A tryptophan on a loop, right beside a second tryptophan, was the landmark of this site. It belonged to our target, an ABC transporter ATP-binding protein from Desulfovibrio, and the binder facing it was a 115-residue nanobody. Nothing here was measured: every structure and every outcome was computed.

The target sequence, possibly a single domain of the protein: MLRAKDIRAAYGTDEILHGVDIDLHPGEAVALLGPNGSGKTTLLRVLAGSLTPTAGTVHLQDADIRRLSPRERARRVAVLSQRSAAPQGMTALQMVLLGRYPWLGWWGSYSAEDRRIAHEALEETGALSLAARQVSELSGGELQRVALARTLAQQSPVLLLDELAAGLDLARMLELFDLLERRRRAGAALLLVMHDCNLAAQYATRLLGLREGRVLFDGPVRRCFTAENLRALYAVDLHIVPHPRNGLPQALPLRPRGPEYREVSPHDA

The starting nanobody: QLQLVESGGGLVQAGGSMRLSCAASRNVTFMMMGWHRQAPGKQRELVAKIFEGFIDYADSVKGRFTISRDNTKNTVYLQMNSLKVEDTAVYYCAAINLVTRADYWGQGTQVTVSS

Folding the sequences together gives this model.
């Protein structure tokens, strides 16, 4: 579905990616983990075709991304970036319909099918009741569901999703990941940039750890979600335990320890 | 209401260049903008369109024409190079709201390419 080989990328002379390989296959959900500054956003831009790598290649459905027009590229890959800008003067439905631009005819407006797809995307993200609302009036969580609906309306087989769960409460976050699970089972290939490694372990099929522009690990969650790998990635000590209901690994934080001062107060005794 | 005003048309010799401008009376950033042309006795045809970062051209003008926009001036341009007598037409700027289906048209500017 998506195949990138030996990706090197720079801003001017500042090389950010130092030979990154990544493959996405239908029905996979790859969690891209790593500290800030590791190159995750740069990698997404290269995979989406919005940043030209200095070396290496990207293929979408066996087509070299450099040979695709922006429209052909948008039919194969959809990107939800972490942007908070709300377009002025449009409703949520109008914003979601923008996701259909790759499918427009030569000169015309959105078809009845495009409108149906946009409505279904709003329903799927739990935002159908917002369809007539102005985008500028939406809360951050409401805007995020509408932005996801726009991305889904594009109907691209590859989805690159940047920090989808940021700012959501637990219930909304789990609803979004359940939606993504349904799309994965239907054959979508997902790349999820995530900060929460525990959600990554529950909802991803593979983990890809990126640090200082290099891949530290890439593989199934059960093999790659280890204290050693997470320590190498984040420089923190974590205790790994199986989830009691499904056996998937989860990380418990360990508070850094040194000798503690043992002054006993009357309330602690 | 949106108004579109074309300028820059006129007479030019074959092989020459010309730049058309389309000034919009208000922000058209979220609309698809295009240049259409109509030669005498012919149907109007789309020559170039631009929406966000997506640009498309009719096959007859690819490599010779360039559409662009200046968001600070609410203006869309058509740079026409290597002009041919067949490019002689009235050129119309058009905008379409992709959601409401409302479209807006300029009055047109004549481009005449002499041999």
């Amino acid at each position: 579905m998506l195949r990138a080989k030996d990706i090197r990328a720079a801003y001017g002379t500042d090389e950010i990616l130092h030979g990154v390989d990544i493959d996405l296959h239908p029905g996979e959900a790859v969690a891209l983990l790593g500290p800030n500054g590791s190159g995750k956003t740069t990698l997404l831009r290269v995979l989406a075709g919005s940043l030209t790598p200095t070396a290496g290649t990207v293929h979408l459905q066996d087509a070299d991304i450099r040979r695709l027009s922006p429209r052909e590229r948008a039919r194969r890959v959809a990107v939800l970036s972490q942007r908070s800008a709300a377009p002025q003067g449009m409703t949520a439905l109008q914003m979601v319909l923008l996701g259909r631009y790759p499918w427009l005819g030569w000169w015309g407006s959105y078809s009845a099918e495009d409108r149906r797809i946009a409505h279904e995307a709003l329903e799927e993200t739990g935002a159908l009741s917002l369809a007539a609302r102005q985008v500028s009036e939406l809360s951050g969580g409401e805007l995020q569901r509408v932005a996801l609906a726009r991305t889904l309306a594009q109907q691209s087989p590859v989805l690159l999703l940047d920090e989808l769960a940021a700012g959501l409460d637990l219930a909304r976050m789990l609803e979004l990941f359940d939606l993504l699970e349904r799309r994965r089972r239907a054959g979508a290939a997902l790349l999820l940039v995530m900060h929460d490694c525990n959600l990554a372990a529950q909802y991803a099929t593979r983990l890809l750890g990126l640090r200082e522009g290099r891949v530290l690990f890439d593989g199934p969650v059960r093999r790659c979600f280890t204290a050693e790998n997470l320590r190498a990635l984040y420089a923190v000590d974590l205790h790994i335990v199986p989830h009691p209901r499904n056996g998937l690994p989860q990380a418990l934080p360990l508070r850094p320890r040194g000798p503690e001062y043992r002054e006993v107060s009357p309330h602690d005794a | 209401q949106l108004q579109l005003v074309e300028s820059g048309g006129g007479l030019v010799q074959a092989g020459g260049s010309m730049r058309l401008s389309c000034a919009a009376s208000r922000n058209v950033t979220f609309m698809m903008m295009g240049w259409h042309r109509q030669a005498p006795g012919k149907q109007r045809e789309l020559v170039a369109k631009i929406f966000e970062g997506f640009i498309d051209y009719a096959d007859s003008v690819k490599g010779r024409f360039t559409i662009s926009r200046d968001n600070t001036k609410n203006t869309v341009y058509l740079q026409m190079n290597s002009l041919k007598v067949e490019d002689t037409a009235v050129y119309y700027c058009a905008a379409i709201n992709l959601v409401t289906r409302a479209d807006y048209w300029g009055q047109g500017t004549q481009v005449t390419v002499s041999s």

Residues were numbered sequentially along each chain, without an antibody scheme, which made our landmark Trp107. At the start, the binder surrounded it with Met32, His36, Leu46, Lys49, Ala94 and Ile96. The binder's CDR2 loop touched target Trp106 and a helix bearing Leu98 and Tyr101, while CDR3 ran alongside target Ser109 and Tyr110.

Each mutant was built on the best design so far and compared with it. Let's call that design the reference.

## G34Y

With G34Y, predicted binding dropped. Binder Gly34 had only grazed target Trp107, and with tyrosine there, the complex could not be modelled with confidence. Glycine has no side chain, so a large, rigid ring may have crowded the space around the tryptophan. The starting design remained the reference.

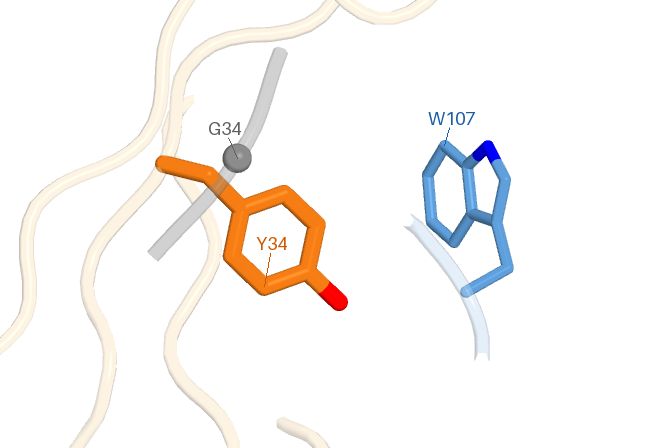
G34Y beside target Trp107, with the old residue in gray, the new one in orange and the target in blue. Here and below, any dashes link polar atoms that lie close in one sampled model; some don't hold up in repeat predictions, and the text doesn't count them.

## F51M

The change F51M, in CDR2, was predicted to be affinity-neutral. Binder Phe51 had rested against target Leu98 and Tyr101, and methionine reached both, although binder Phe54 lost its contact with target Arg71. Apparently a flexible hydrophobic chain could stand in for the ring. The reference kept phenylalanine.

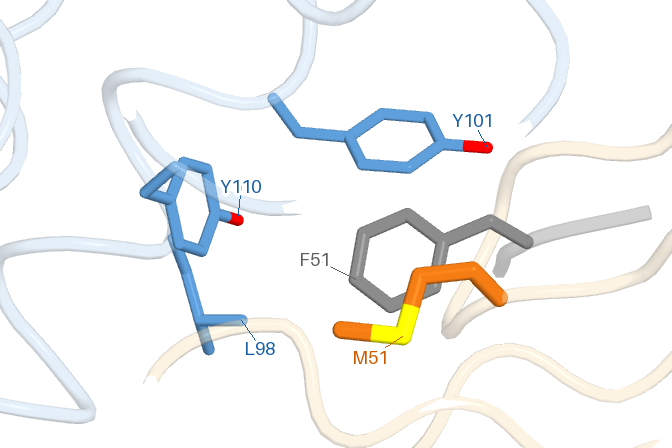
F51M with target Leu98, Tyr101 and Tyr110.

## R101H

For R101H, in CDR3, the computed affinity pointed down. Binder Arg101 had leaned on target Ser109, with its positive charge close to that of target Arg115. You might have expected a mostly neutral histidine to relieve the repulsion, but the mutant had no reliable placement on the target, so contacts could not explain the loss. Arginine stayed.

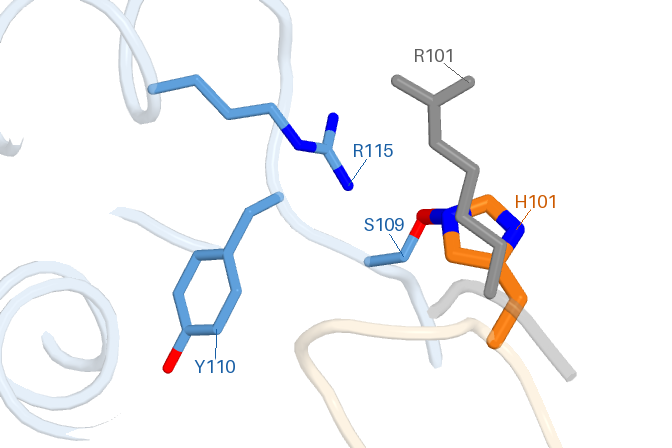
R101H with target Ser109, Tyr110 and Arg115.

## A58Y

The binder with A58Y was, by prediction, a hit comparable to the reference. Binder Ala58 sat at the edge of the interface, just brushing target Trp106, and tyrosine did no more. Two aromatic rings can stack favorably, but these never made substantial contact. The change was left behind.

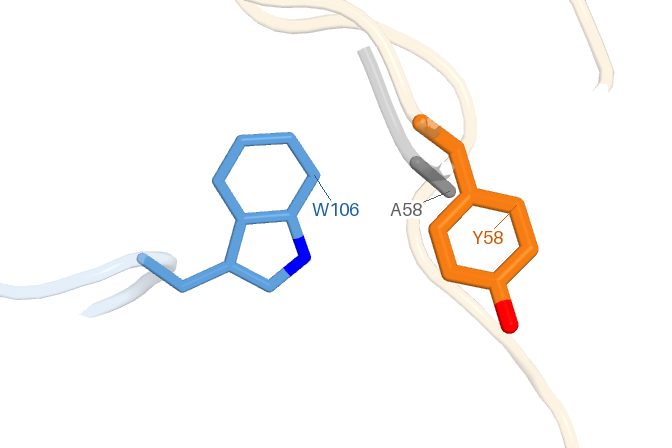
A58Y with target Trp106.

## G34L

Given G34L, modelled binding stayed level. In place of binder Gly34 and its faint contact with target Trp107, we had a leucine whose contacts were unknown, because the predicted complex was uncertain. That made this a tie to read cautiously. Leucine seemed better tolerated than tyrosine, perhaps because it is smaller, but glycine was retained.

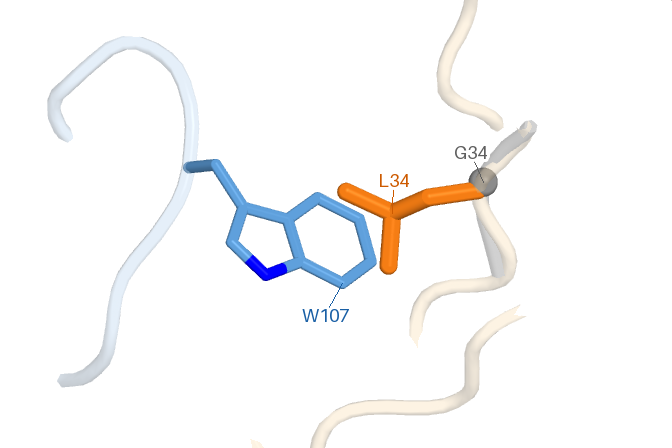
G34L near target Trp107, with the mutant laid onto the reference's pose.

## L98Y

The prediction marked L98Y as affinity-reducing. The binder's own Leu98, in CDR3, had done two jobs: its side chain nestled against target Leu104 and Tyr110, and its backbone formed a hydrogen bond with the backbone of Tyr110. With tyrosine, no trustworthy binding arrangement emerged. A broad ring with a polar tip may have fitted poorly in this hydrophobic spot, and the reference stood.

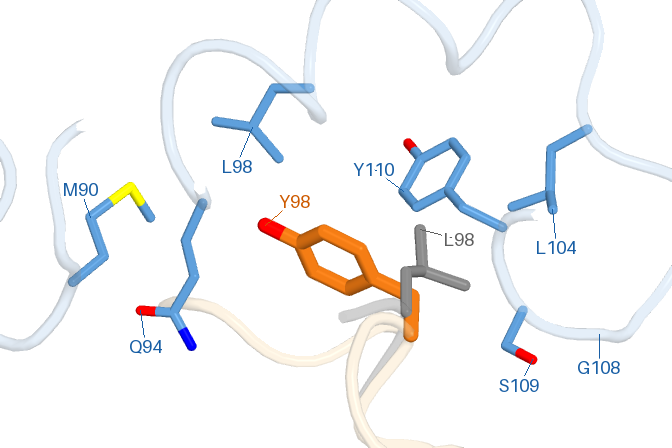
Binder L98Y among target residues including Leu98, Leu104 and Tyr110.

## L98M

With L98M at the same position, expected affinity went down. Again the placement was uncertain, so we could not tell whether leucine's contacts with target Leu104 and Tyr110 survived. Methionine is hydrophobic and about the size of leucine, but unbranched and more flexible, which suggested that shape mattered here. Leucine stayed.

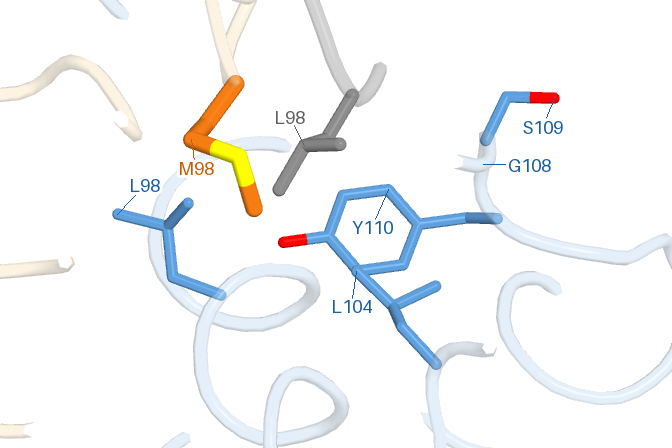
Binder L98M with target Leu98, Leu104 and Tyr110 among the residues drawn.

## D103E

The binder with D103E was predicted to be a stronger hit than the reference. Binder Asp103, in CDR3, had made no lasting contact with the target, whereas glutamate formed a hydrogen bond to target Trp107. The charge was the same, but one extra methylene plausibly brought the carboxylate within reach of the indole NH. Binder Lys49 stopped packing against that tryptophan, yet this mutant became the reference.

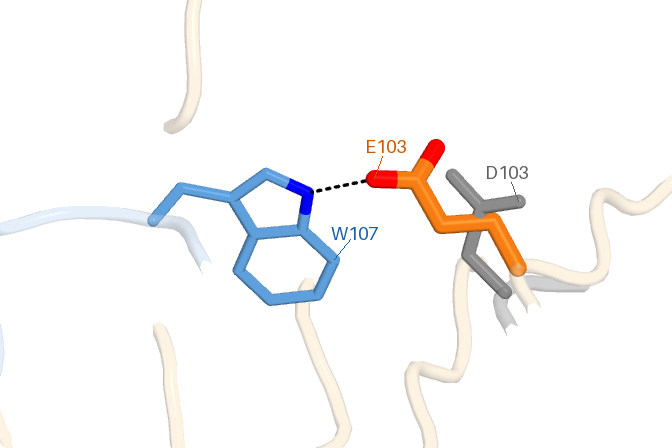
D103E with target Trp107.

## F51W

Predicted binding fell steeply with F51W. Binder Phe51 had lain against target Leu98 and Tyr101, and the tryptophan mutant could not be positioned convincingly. Recall that methionine had been tolerated here. The likely reading was that this helical patch accepted a medium-sized hydrophobic group but lacked room for a double ring. The change was dropped.

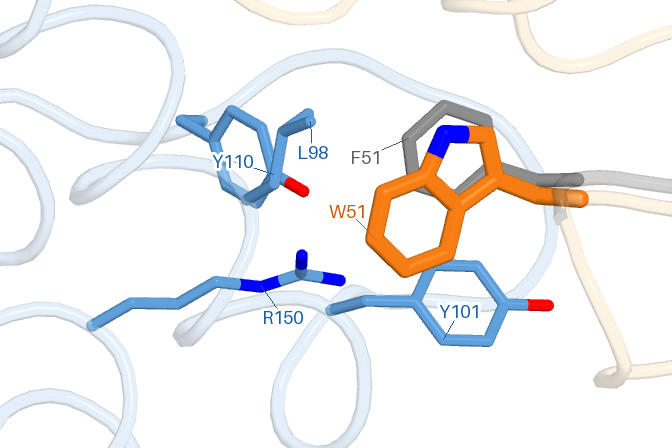
F51W with target Leu98, Tyr101, Tyr110 and Arg150.

## F30L

The change F30L, in CDR1, was computed to be affinity-enhancing. In the current reference, binder Phe30 touched target Met90, and leucine kept that partner. Elsewhere, binder Lys49 lost its hydrogen bond to the backbone of target Gly105. Leucine is a reasonable neighbor for methionine, but these contacts did not explain the gain. Leu30 joined Glu103 in the reference.

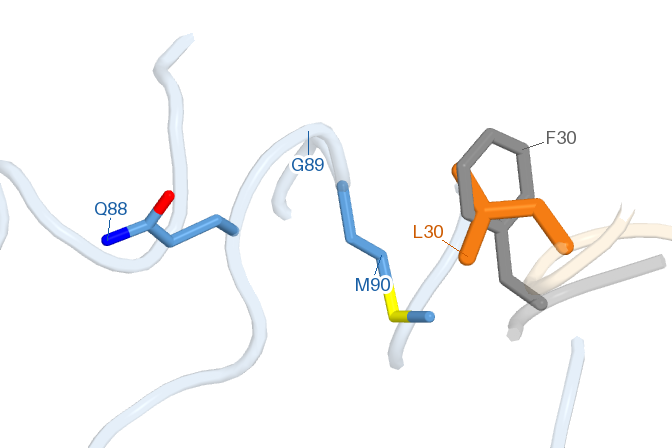
F30L with target Gln88, Gly89 and Met90.

## A95D

For A95D, the affinity prediction pointed sharply down. Binder Ala95 had hardly met target Trp107, but it lay between binder Ala94 and Ile96, both of which pressed against that ring. The mutant gave no dependable model of the complex. One possibility was that a charge in such hydrophobic surroundings disturbed the base of CDR3. Alanine was kept.

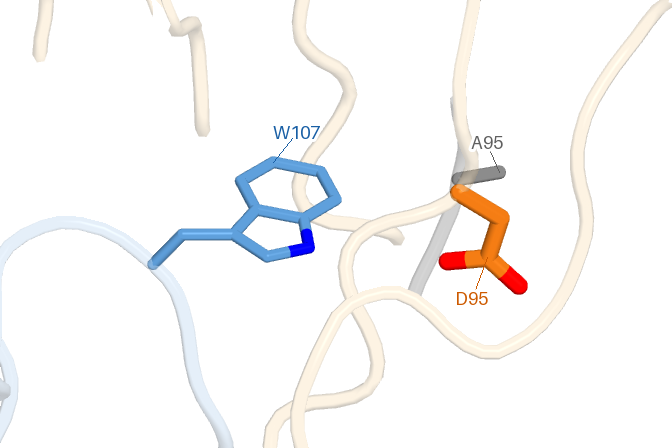
A95D near target Trp107, with the mutant superimposed on the reference's pose.

## R101S

The binder with R101S came out as a stronger predicted hit than the reference. Binder Arg101 had simply rested on target Ser109, while serine made a hydrogen bond to it. Charge relief was a doubtful explanation, since the arginine no longer sat close to target Arg115 in this reference, and histidine had fared worse earlier. More likely, a short side chain put a hydroxyl at a suitable distance. Ser101 was carried forward.

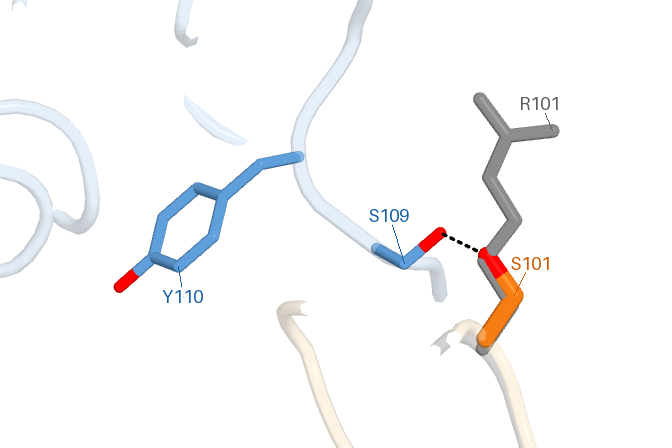
R101S with target Ser109 and Tyr110.

## E52L and I96L

Given E52L and I96L together, predicted binding rose greatly. In CDR2, binder Glu52 had touched target Met90, and leucine instead settled against target Pro87 and Leu98. In CDR3, binder Leu96 kept isoleucine's contacts with target Trp107 and Gly108. Meanwhile, binder Thr29 and Leu30 both gained contact with target Pro87, and Leu30 let go of target Gly89.

Replacing a charge beside a hydrophobic patch made chemical sense, and moving a branch point could have improved the fit against the tryptophan. Neither change was tested alone, however, so the credit belonged to the pair. Both entered the reference.

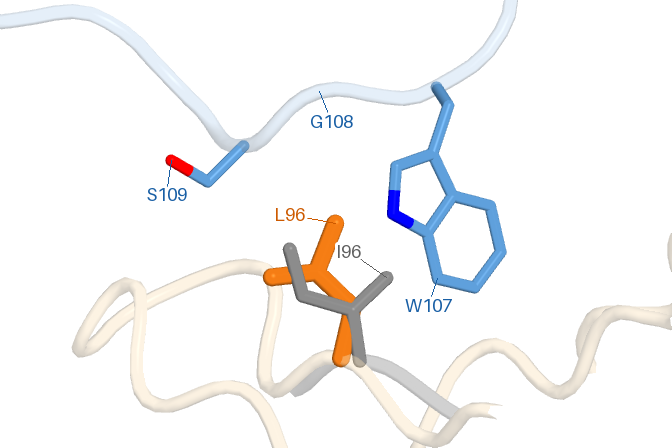
I96L with target Trp107, Gly108 and Ser109.

## K49W

The change K49W was predicted to be strongly affinity-reducing. Binder Lys49, in CDR2, had lain along target Trp106 and hydrogen-bonded to its backbone. Tryptophan touched both Trp106 and Trp107 but gave up that bond. Binder Leu46 also lost its backbone hydrogen bond with Trp106, and binder Phe51 and Leu98 both came away from target Tyr101. The bulky ring seemed to gain local packing at the expense of the wider interface, and lysine stayed.

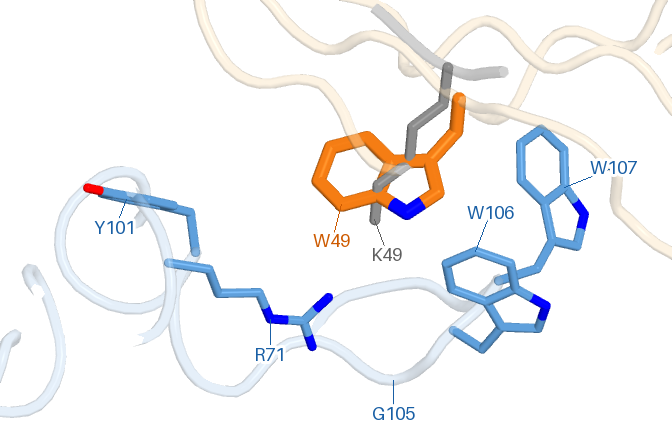
K49W with target Arg71, Tyr101, Gly105, Trp106 and Trp107.

## L98F

With L98F, computed affinity went far down. Binder Leu98 had contacted target Tyr101, Leu104 and Tyr110. Phenylalanine kept Tyr110 and reached target Leu98, but lost the other partners and the backbone hydrogen bond to Tyr110.

The effects spread. Binder Thr29 and Leu30 left target Pro87, and binder Leu46 lost its hydrogen bond with target Trp106. New contacts from binder Leu30, Lys49 and Val99, to target Gly89, Gly105 and Gln94 respectively, did not compensate. Taken with the tyrosine and methionine mutants, this suggested that leucine's compact, branched shape helped seat CDR3. The change was not kept.

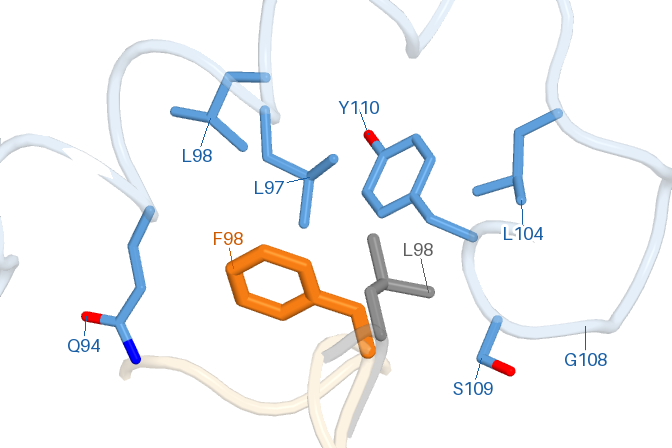
Binder L98F among target residues including Gln94, Leu98, Leu104 and Tyr110.

## What this target wanted

The best design overall was the E52L and I96L mutant, which also carried F30L, R101S and D103E. It was predicted to bind far better than the start, and its interface was modelled with confidence.

Its sequence: QLQLVESGGGLVQAGGSMRLSCAASRNVTLMMMGWHRQAPGKQRELVAKIFLGFIDYADSVKGRFTISRDNTKNTVYLQMNSLKVEDTAVYYCAALNLVTSAEYWGQGTQVTVSS

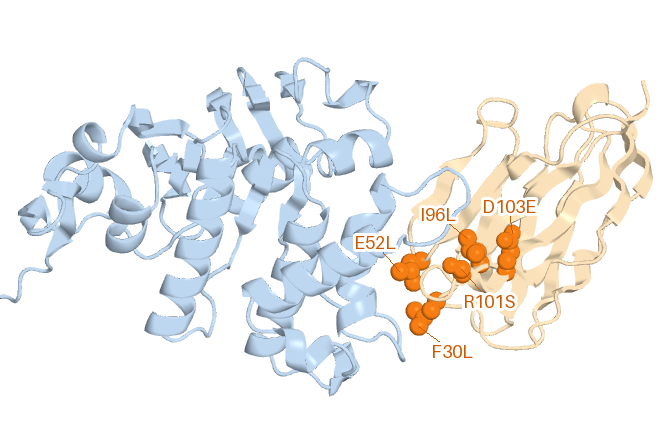
The whole final complex, with the target in pale blue, the binder in pale orange and the side chains that differ from the start as orange spheres.

So what did the predictions favor? Around target Trp107, they favored a largely hydrophobic cradle of binder Met32, His36, Leu46, Ala94 and Leu96, with a glutamate at 103 long enough to make a hydrogen bond. Next door, binder Leu46 and Lys49 held target Trp106 through both packing and hydrogen bonds.

Across target Pro87, Met90, Leu98 and Tyr101, they favored moderately sized hydrophobic side chains on the binder: leucine at 30, phenylalanine or methionine at 51, and leucine at 52, tested only together with Leu96. Along target Ser109 and Tyr110, they favored a small hydrogen-bonding serine at binder position 101 and leucine at 98, with its backbone paired to the target's.

Finally, the predictions argued against tryptophan at binder positions 49 and 51, tyrosine at 34, aspartate at 95, histidine at 101 and every replacement tried at 98. For all the aromatic rings on this target, adding one to the binder never improved predicted binding, so the advice was to choose side chains that fit and to preserve the hydrogen bonds to Trp106 and Tyr110.